Mutating a nanobody against CasB

A binder at this site has to cover exposed aromatic and proline rings while also satisfying the acidic side chains and backbone groups around them. The surface, built of helices and loops, belongs to CasB, a CRISPR CASCADE complex protein from Oribacterium. All structures and binding effects described here are computed, not measured.

Target sequence: MDEERKSVDAVMRKIIGEIEPIKTLGSGKALLAGIRDSIGKELTNAPQVWPLLFENLPEEYLGDKARITAEENAIYLSLQIYALMQQGASKSERGEVKSTRNIGESLRILRGDESKAKAMDERFNTMVTAGSFEELAHYLRQMVKILKANIDTPSVDYPKLAKDLFWMQKGKQDNILMDWARAYYQTFQKSTVEKENTNE

Starting nanobody: EVQLVESGGGLVQPGGSLTLSCAASGFTFSSFIMAWYRQAPGKKRELVAGVSTKGKLRYMDSVKGRFTISRDNAKNSVYLQMNSLRAEDTAVYYCAAFSLDRTGEFYEYWGQGTLVTVSS

Modelled complex:
Amino acid sequence: MDEERKSVDAVMRKIIGEIEPIKTLGSGKALLAGIRDSIGKELTNAPQVWPLLFENLPEEYLGDKARITAEENAIYLSLQIYALMQQGASKSERGEVKSTRNIGESLRILRGDESKAKAMDERFNTMVTAGSFEELAHYLRQMVKILKANIDTPSVDYPKLAKDLFWMQKGKQDNILMDWARAYYQTFQKSTVEKENTNE
Amino acid sequence: EVQLVESGGGLVQPGGSLTLSCAASGFTFSSFIMAWYRQAPGKKRELVAGVSTKGKLRYMDSVKGRFTISRDNAKNSVYLQMNSLRAEDTAVYYCAAFSLDRTGEFYEYWGQGTLVTVSS
């Protein structure tokens, strides 16, 4: 029987959909803090994350081996990015989850500050030339923290991010990182400056 | 009061068998994911086996085919049947219980551990 695995982006969307209704509750904030605390830990030793994934992932995603699967790894990292972006959400976060082309588009807004654009470009280039998935994940989390700290309503497509991270582990890394770079470096039309100048 | 009480640890020869039991009380057992973890001296704690509320199973690679996790919701108990034991299975084994309920509350409970020694 030909079997189609559930797509990583659909599974990630389901998980986000379960967290979103509770994220401003005390327990939801504790869950998100636990997900942030999982950074640097193997999934099965991250107690607040592992059960969430074990309960919610399709059985075919759950490895019968010691190592986590490419699907688990992609969803784990994307979930950490989600939790980093939710930090402080109870304050005045009114951002909506919005579809974007990819994470490169989300990070592109950091180039808007001309005084910092060179440094941001250097960080982005370091990320997309990383020598391992673990190095890429480290730099991605750093850039996302910068995004959260500097942009009031950043847009990130977490299901798309999870899908990209999965396929990078399946031999598509160069194509996906090139696509991220194309979105990050896309040139602006001058007309977009008009909205920033009329702020207030 | 929540309790997870492990039993069944001990000394066994390579190739032998042992059954670990974990008796749970103080929470709604059927709503929790149950798992066994182990920690050998000088090593990080690692998941050995888990069983979800829906009956999904997970085993670490080196124990698959040798270890079997099961749960008995009527007895509030989870078991680990360990066969074909090897020296590298020597560790303290911990029972763990996890739940995230519909209100977003997260529960995490651990037992005290039971020692398994596999030696010739």
């Amino acid at each position: 029987m030909d079997e189609e695995r559930k797509s990583v982006d659909a599974v990630m969307r389901k998980i986000i959909g379960e967290i979103e209704p509770i994220k401003t509750l005390g327990s939801g904030k504790a869950l998100l803090a636990g997900i942030r605390d999982s950074i640097g830990k193997e999934l099965t030793n991250a107690p607040q994350v592992w059960p969430l994934l074990f309960e919610n992932l399709p059985e075919e995603y759950l490895g019968d081996k010691a190592r986590i699967t490419a699907e688990e790894n992609a969803i784990y990292l994307s979930l950490q990015i989600y939790a980093l972006m939710q930090q402080g959400a109870s304050k005045s976060e009114r951002g909506e989850v919005k579809s974007t082309r990819n994470i490169g588009e989300s990070l592109r807004i950091l180039r808007g500050d001309e005084s910092k654009a060179k440094a941001m470009d250097e960080r982005f280039n370091t990320m997309v030339t990383a020598g391992s998935f673990e190095e890429l994940a480290h730099y991605l989390r750093q850039m996302v923290k910068i995004l959260k700290a500097n942009i009031d309503t950043p847009s990130v497509d977490y299901p798309k991010l999870a899908k990209d991270l999965f396929w990078m582990q399946k031999g598509k890394q160069d194509n996906i990182l090139m696509d991220w770079a194309r979105a990050y470096y896309q040139t602006f039309q001058k007309s977009t400056v008009e909205k920033e100048n009329t702020n207030e | 009061e929540v309790q997870l009480v492990e039993s069944g640890g001990g000394l066994v020869q390579p190739g032998g068998s042992l059954t670990l039991s974990c008796a749970a009380s103080g929470f709604t057992f059927s709503s929790f994911i149950m798992a066994w973890y182990r920690q050998a001296p000088g090593k990080k704690r690692e998941l050995v086996a888990g069983v979800s509320t829906k009956g999904k199973l997970r085993y670490m690679d080196s124990v698959k085919g040798r270890f079997t996790i099961s749960r008995d919701n009527a007895k509030n108990s989870v078991y680990l049947q360990m066969n074909s034991l090897r020296a590298e299975d020597t560790a303290v084994y911990y029972c763990a219980a996890f739940s995230l309920d519909r209100t977003g509350e997260f529960y995490e409970y651990w037992g005290q551990g039971t020692l398994v020694t596999v030696s010739s």

Each mutant is compared with the parent, the best design up to that point.

1. R58E reverses the charge of a CDR2 arginine that lies against target F54 and forms a salt bridge with target E72. Predicted binding is far weaker, and the parent stays. The mutant cannot be placed reliably on the target, plausibly because an attraction to E72 has become a repulsion.

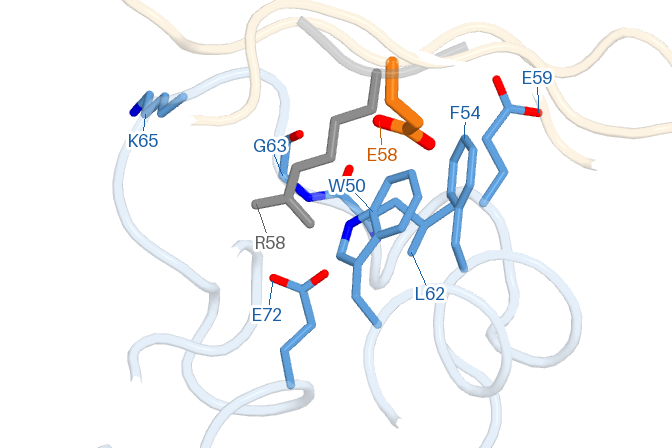
R58E overlaid on the parent's pose near target F54 and E72, with the old side chain gray, the new one orange and target residues blue. Throughout, dashed lines are the polar contacts of just the one model drawn; the text follows the consensus of the predictions, so the two can differ.

2. K56R changes a CDR2 lysine that rests on target F54 and L62 and hydrogen-bonds to the backbone of target L57. Computed binding goes up, and this mutant becomes the parent. Arginine keeps those contacts, adds hydrogen bonds to the target backbone at F54 and E55, and pairs with target E59. Its broad guanidinium group probably reaches more acceptors than lysine can. Binder Y59 also gains a main-chain hydrogen bond with target K65.

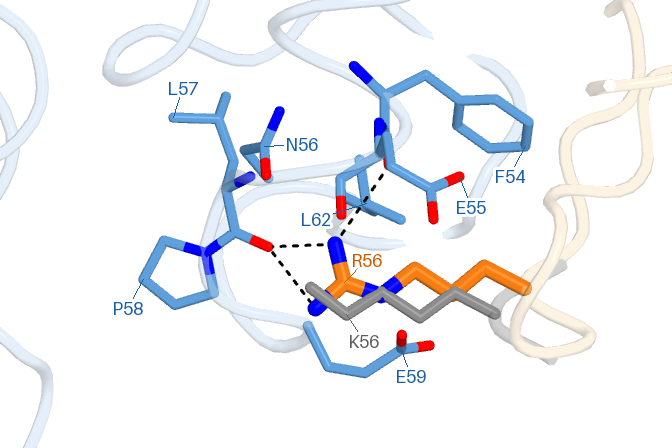
K56R beside target F54, E55, L57, E59 and L62.

3. Y59F and E105V come together. In CDR2, Y59 makes that main-chain bond with target K65, while E105 in CDR3 only grazes target S27. The pair is predicted to be helpful, and both are carried forward. Contacts at both positions are unchanged, though binder F98 now meets target P47. This does little to explain the gain, and neither mutation can be credited alone.

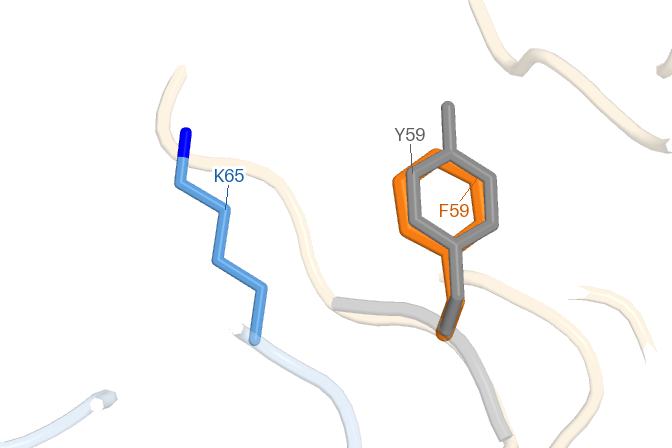
Y59F beside target K65.

4. R58K is combined with R102E. Binder R58 now lies against target W50, F54 and K65, bonds to the backbone of A66 and R67, and pairs with E72; R102 in CDR3 brushes target I22. Predicted binding is weaker, so neither is kept. Lysine retains the salt bridge but loses W50 and A66, E102 has no lasting contact, and binder L100 replaces F98 on target P51. Lysine's sparser network may be responsible, but the charge reversal could also contribute.

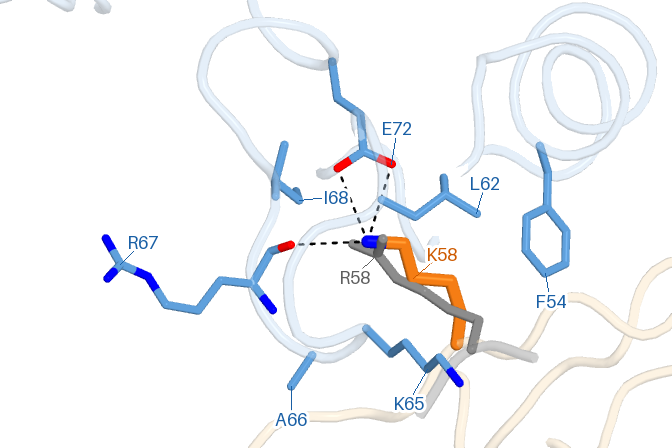
R58K among target F54, K65, A66, R67 and E72.

5. T103F alters a CDR3 residue whose backbone hydrogen-bonds to target S27. Computed binding is about the same, and the parent is retained. The bond survives, as seems reasonable for one that does not involve the side chain.

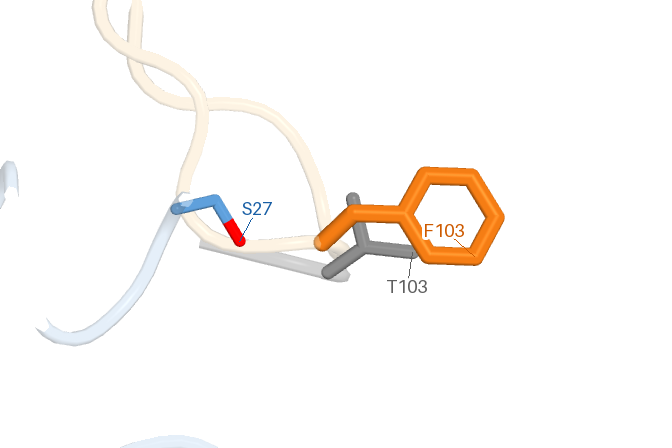
T103F beside target S27.

6. R56G removes the side chain that covers target F54 and L62 and bonds to the target backbone at F54, E55 and L57. This is computed to be highly unfavorable and is dropped. Glycine scarcely reaches the surface, and binder R58 and F59 lose contacts with the target loop around K65. The arginine probably both grips the target and steadies the neighboring part of CDR2.

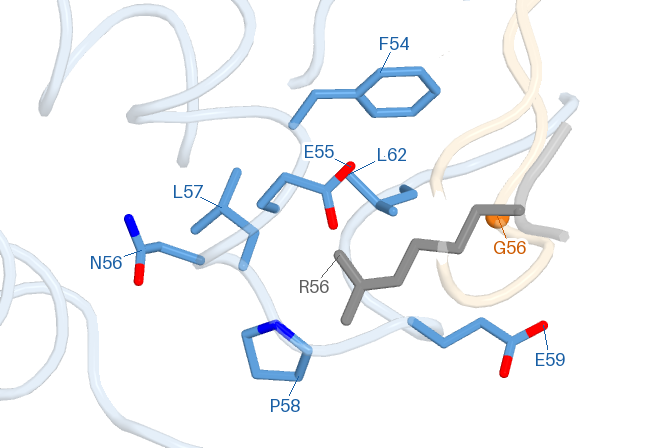
R56G with target F54, E55, L57 and L62.

7. R58Y puts an aromatic ring in place of the arginine that spans target W50, F54, the K65 loop and E72. Computed binding goes down sharply, and the arginine stays. No dependable bound structure emerges. Tyrosine could offer packing, but presumably cannot replace the positive charge and hydrogen-bond pattern.

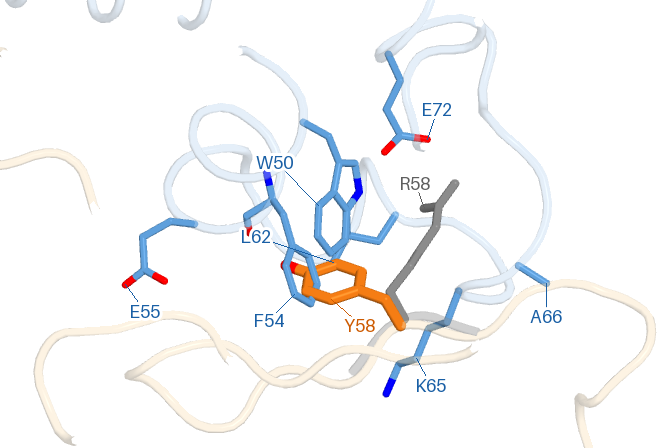
R58Y overlaid on the parent's pose near target W50, F54, K65 and E72.

8. V105Y enlarges a CDR3 residue that only skims target S27. The mutation is predicted to be harmless but no help, and is not adopted. Tyrosine does settle against S27, but covering a small polar residue apparently adds little.

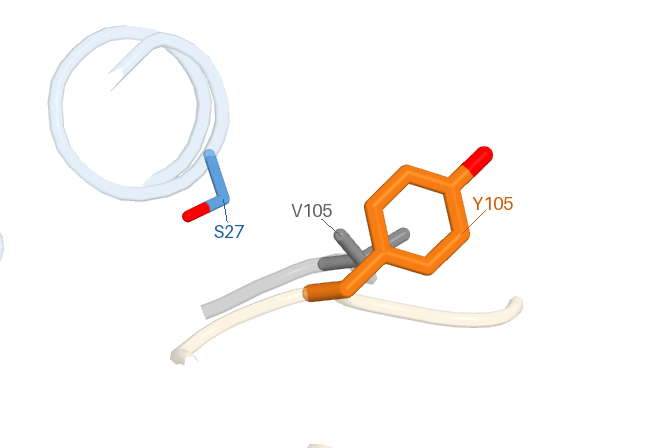
V105Y beside target S27.

9. F98I replaces a CDR3 ring that sits on target P47, W50 and P51. Predicted binding hardly moves, so the parent stands. Isoleucine holds the prolines but loses W50; binder L100 also reaches P51, and binder R58 slips off target K65. A smaller hydrophobic side chain seems sufficient here.

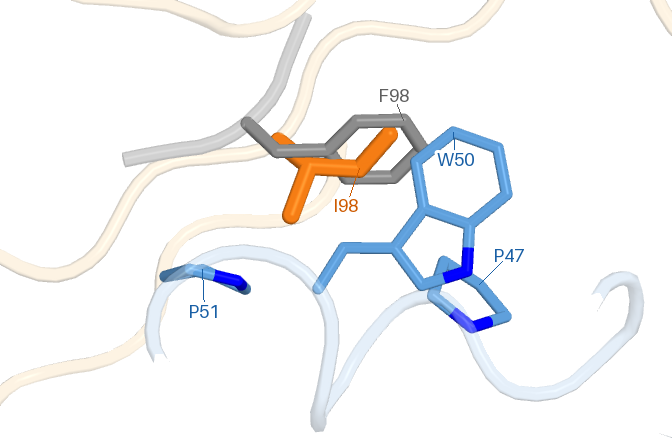
F98I against target P47, W50 and P51.

10. I33R introduces a charge in CDR1, where isoleucine nestles against target P51 and F54. It is predicted to be very harmful and is discarded. The model finds no convincing placement, probably because a long, charged side chain fits this nonpolar patch poorly.

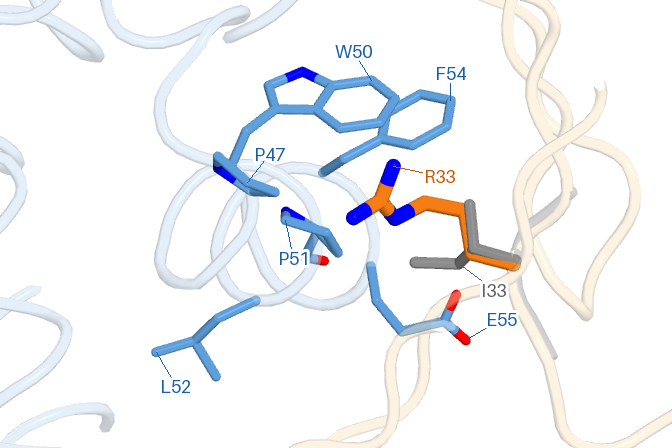
I33R overlaid on the parent's pose near target W50, P51 and F54.

11. L57T changes a CDR2 leucine in only glancing contact with target F54, L62 and K65. Predicted binding is much weaker, and leucine remains. Threonine merely brushes F54, while binder R58 and F59 lose contacts with target K65, and R58 its bond to target R67. The effect may be indirect, with leucine holding its neighbors in position.

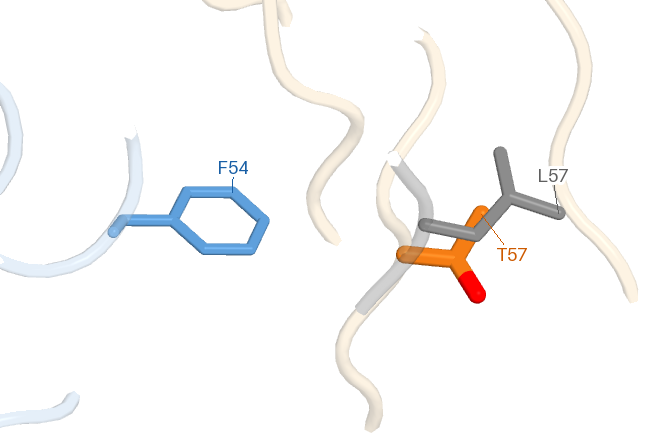
Binder mutation L57T near target F54.

12. I33L swaps the isoleucine on target P51 and F54 for its isomer. Computed binding goes down steeply, leaving the parent in place. There is no trustworthy pose to inspect. Since both leucine and arginine fare badly, this position probably depends on isoleucine's β-branched shape, and hydrophobicity alone is not enough.

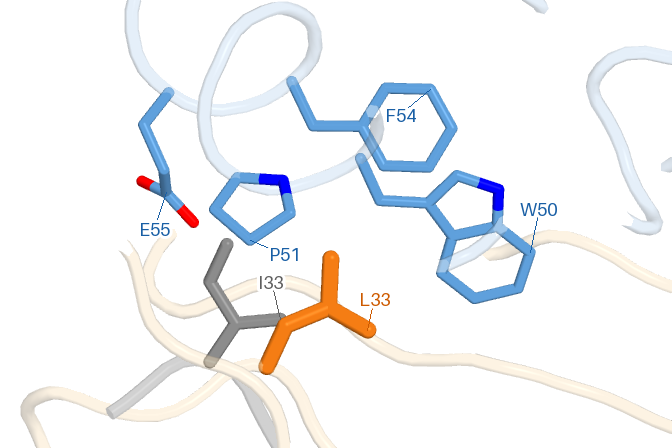
I33L with target W50, P51, F54 and E55.

13. S52W enlarges a CDR2 serine tucked against target F54. The change is computed to be unfavorable and is not kept. Tryptophan only grazes target E55 and L62. Binder R58 and F59 gain hydrogen bonds to the backbone of the target's K65 loop, but binder I33 and R56 come off target F54, and binder T53 loses its backbone bond to target E55. The bulky ring likely wedges this region apart.

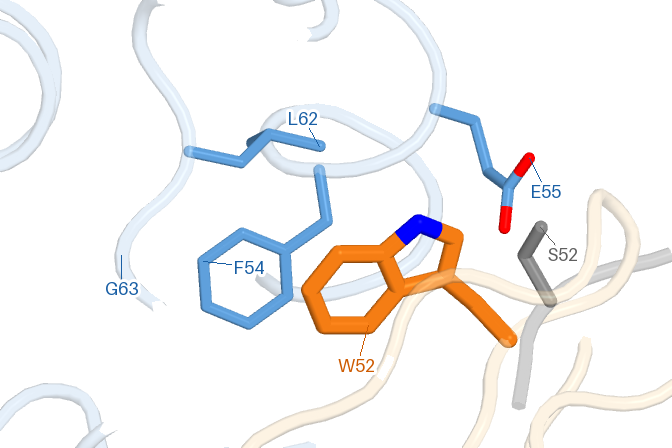
S52W near target F54, E55 and L62.

14. R56Y substitutes a ring for the arginine that lies on target F54 and L62 and bonds to the nearby target backbone. Predicted binding is far weaker, so arginine is retained. Tyrosine touches L62 and hydrogen-bonds to target E59, but the backbone bonds disappear, as do contacts made by binder T53, R58 and F59. Taken with lysine and glycine, this suggests that donating hydrogen bonds to the target backbone matters more than bulk.

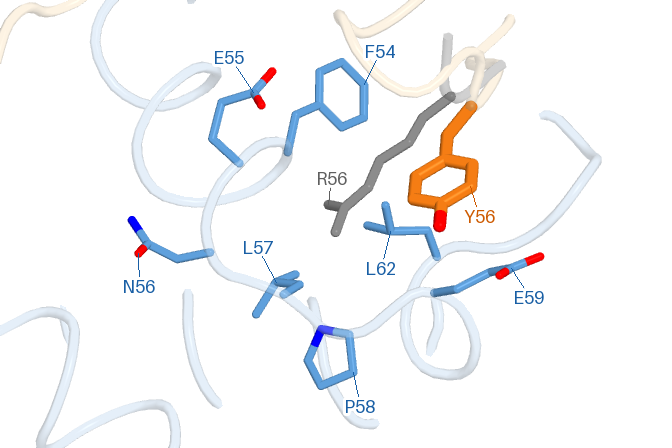
R56Y beside target F54, E59 and L62.

15. S99G trims a CDR3 serine that has no persistent contact with the target. Computed binding goes up, and the mutation is kept. Glycine makes no steady contact either. Elsewhere, binder K54 gains hydrogen bonds to target E55 and N56, and binder R56 closes onto E55, while binder R58, F98 and T103 give up contacts with target K65, P51 and S27, respectively. Glycine may let CDR3 relax so that CDR2 seats more closely, though the contacts do not establish this.

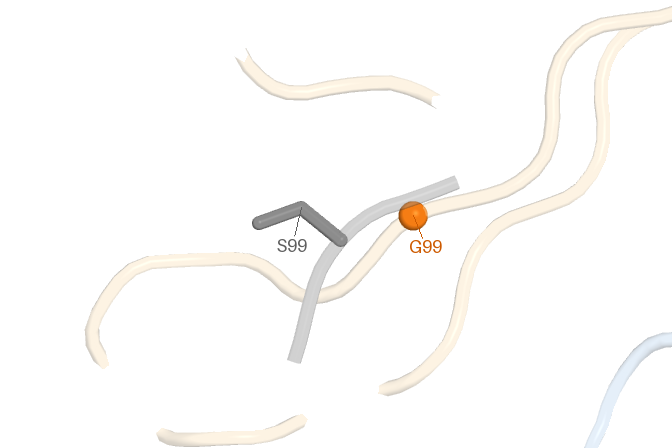
S99G, with no target residue close enough to be drawn.

The best design carries K56R, Y59F, S99G and E105V. Its predicted binding is far stronger than that of the starting nanobody, and its interface is modelled with confidence.

Final sequence: EVQLVESGGGLVQPGGSLTLSCAASGFTFSSFIMAWYRQAPGKKRELVAGVSTKGRLRFMDSVKGRFTISRDNAKNSVYLQMNSLRAEDTAVYYCAAFGLDRTGVFYEYWGQGTLVTVSS

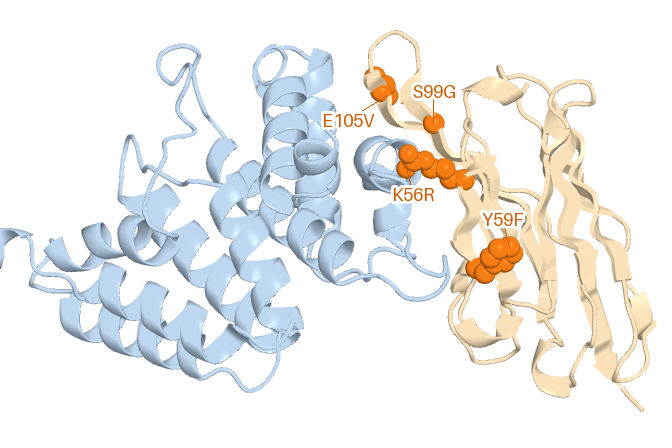
The final complex, with the target pale blue, the binder pale orange and side chains that differ from the start as orange spheres.

The predictions favor a binder that surrounds target F54 with closely fitted CDR1 and CDR2 side chains. Arginine is preferred at binder position 56, where it bonds to the target backbone and reaches E59, and at 58, where it pairs with target E72. Around these, the models favor isoleucine at 33, a small serine at 52 and leucine at 57, which seems to act as a support.

CDR3 is more forgiving. Phenylalanine or isoleucine serves at 98 against the target's proline patch, glycine is favored at 99, and aromatic rings at 103 or 105 bring no predicted gain. The changes to avoid are removing the positive charge at 56 or 58, crowding 52, shortening 57 to threonine, and reshaping 33, even as subtly as with leucine.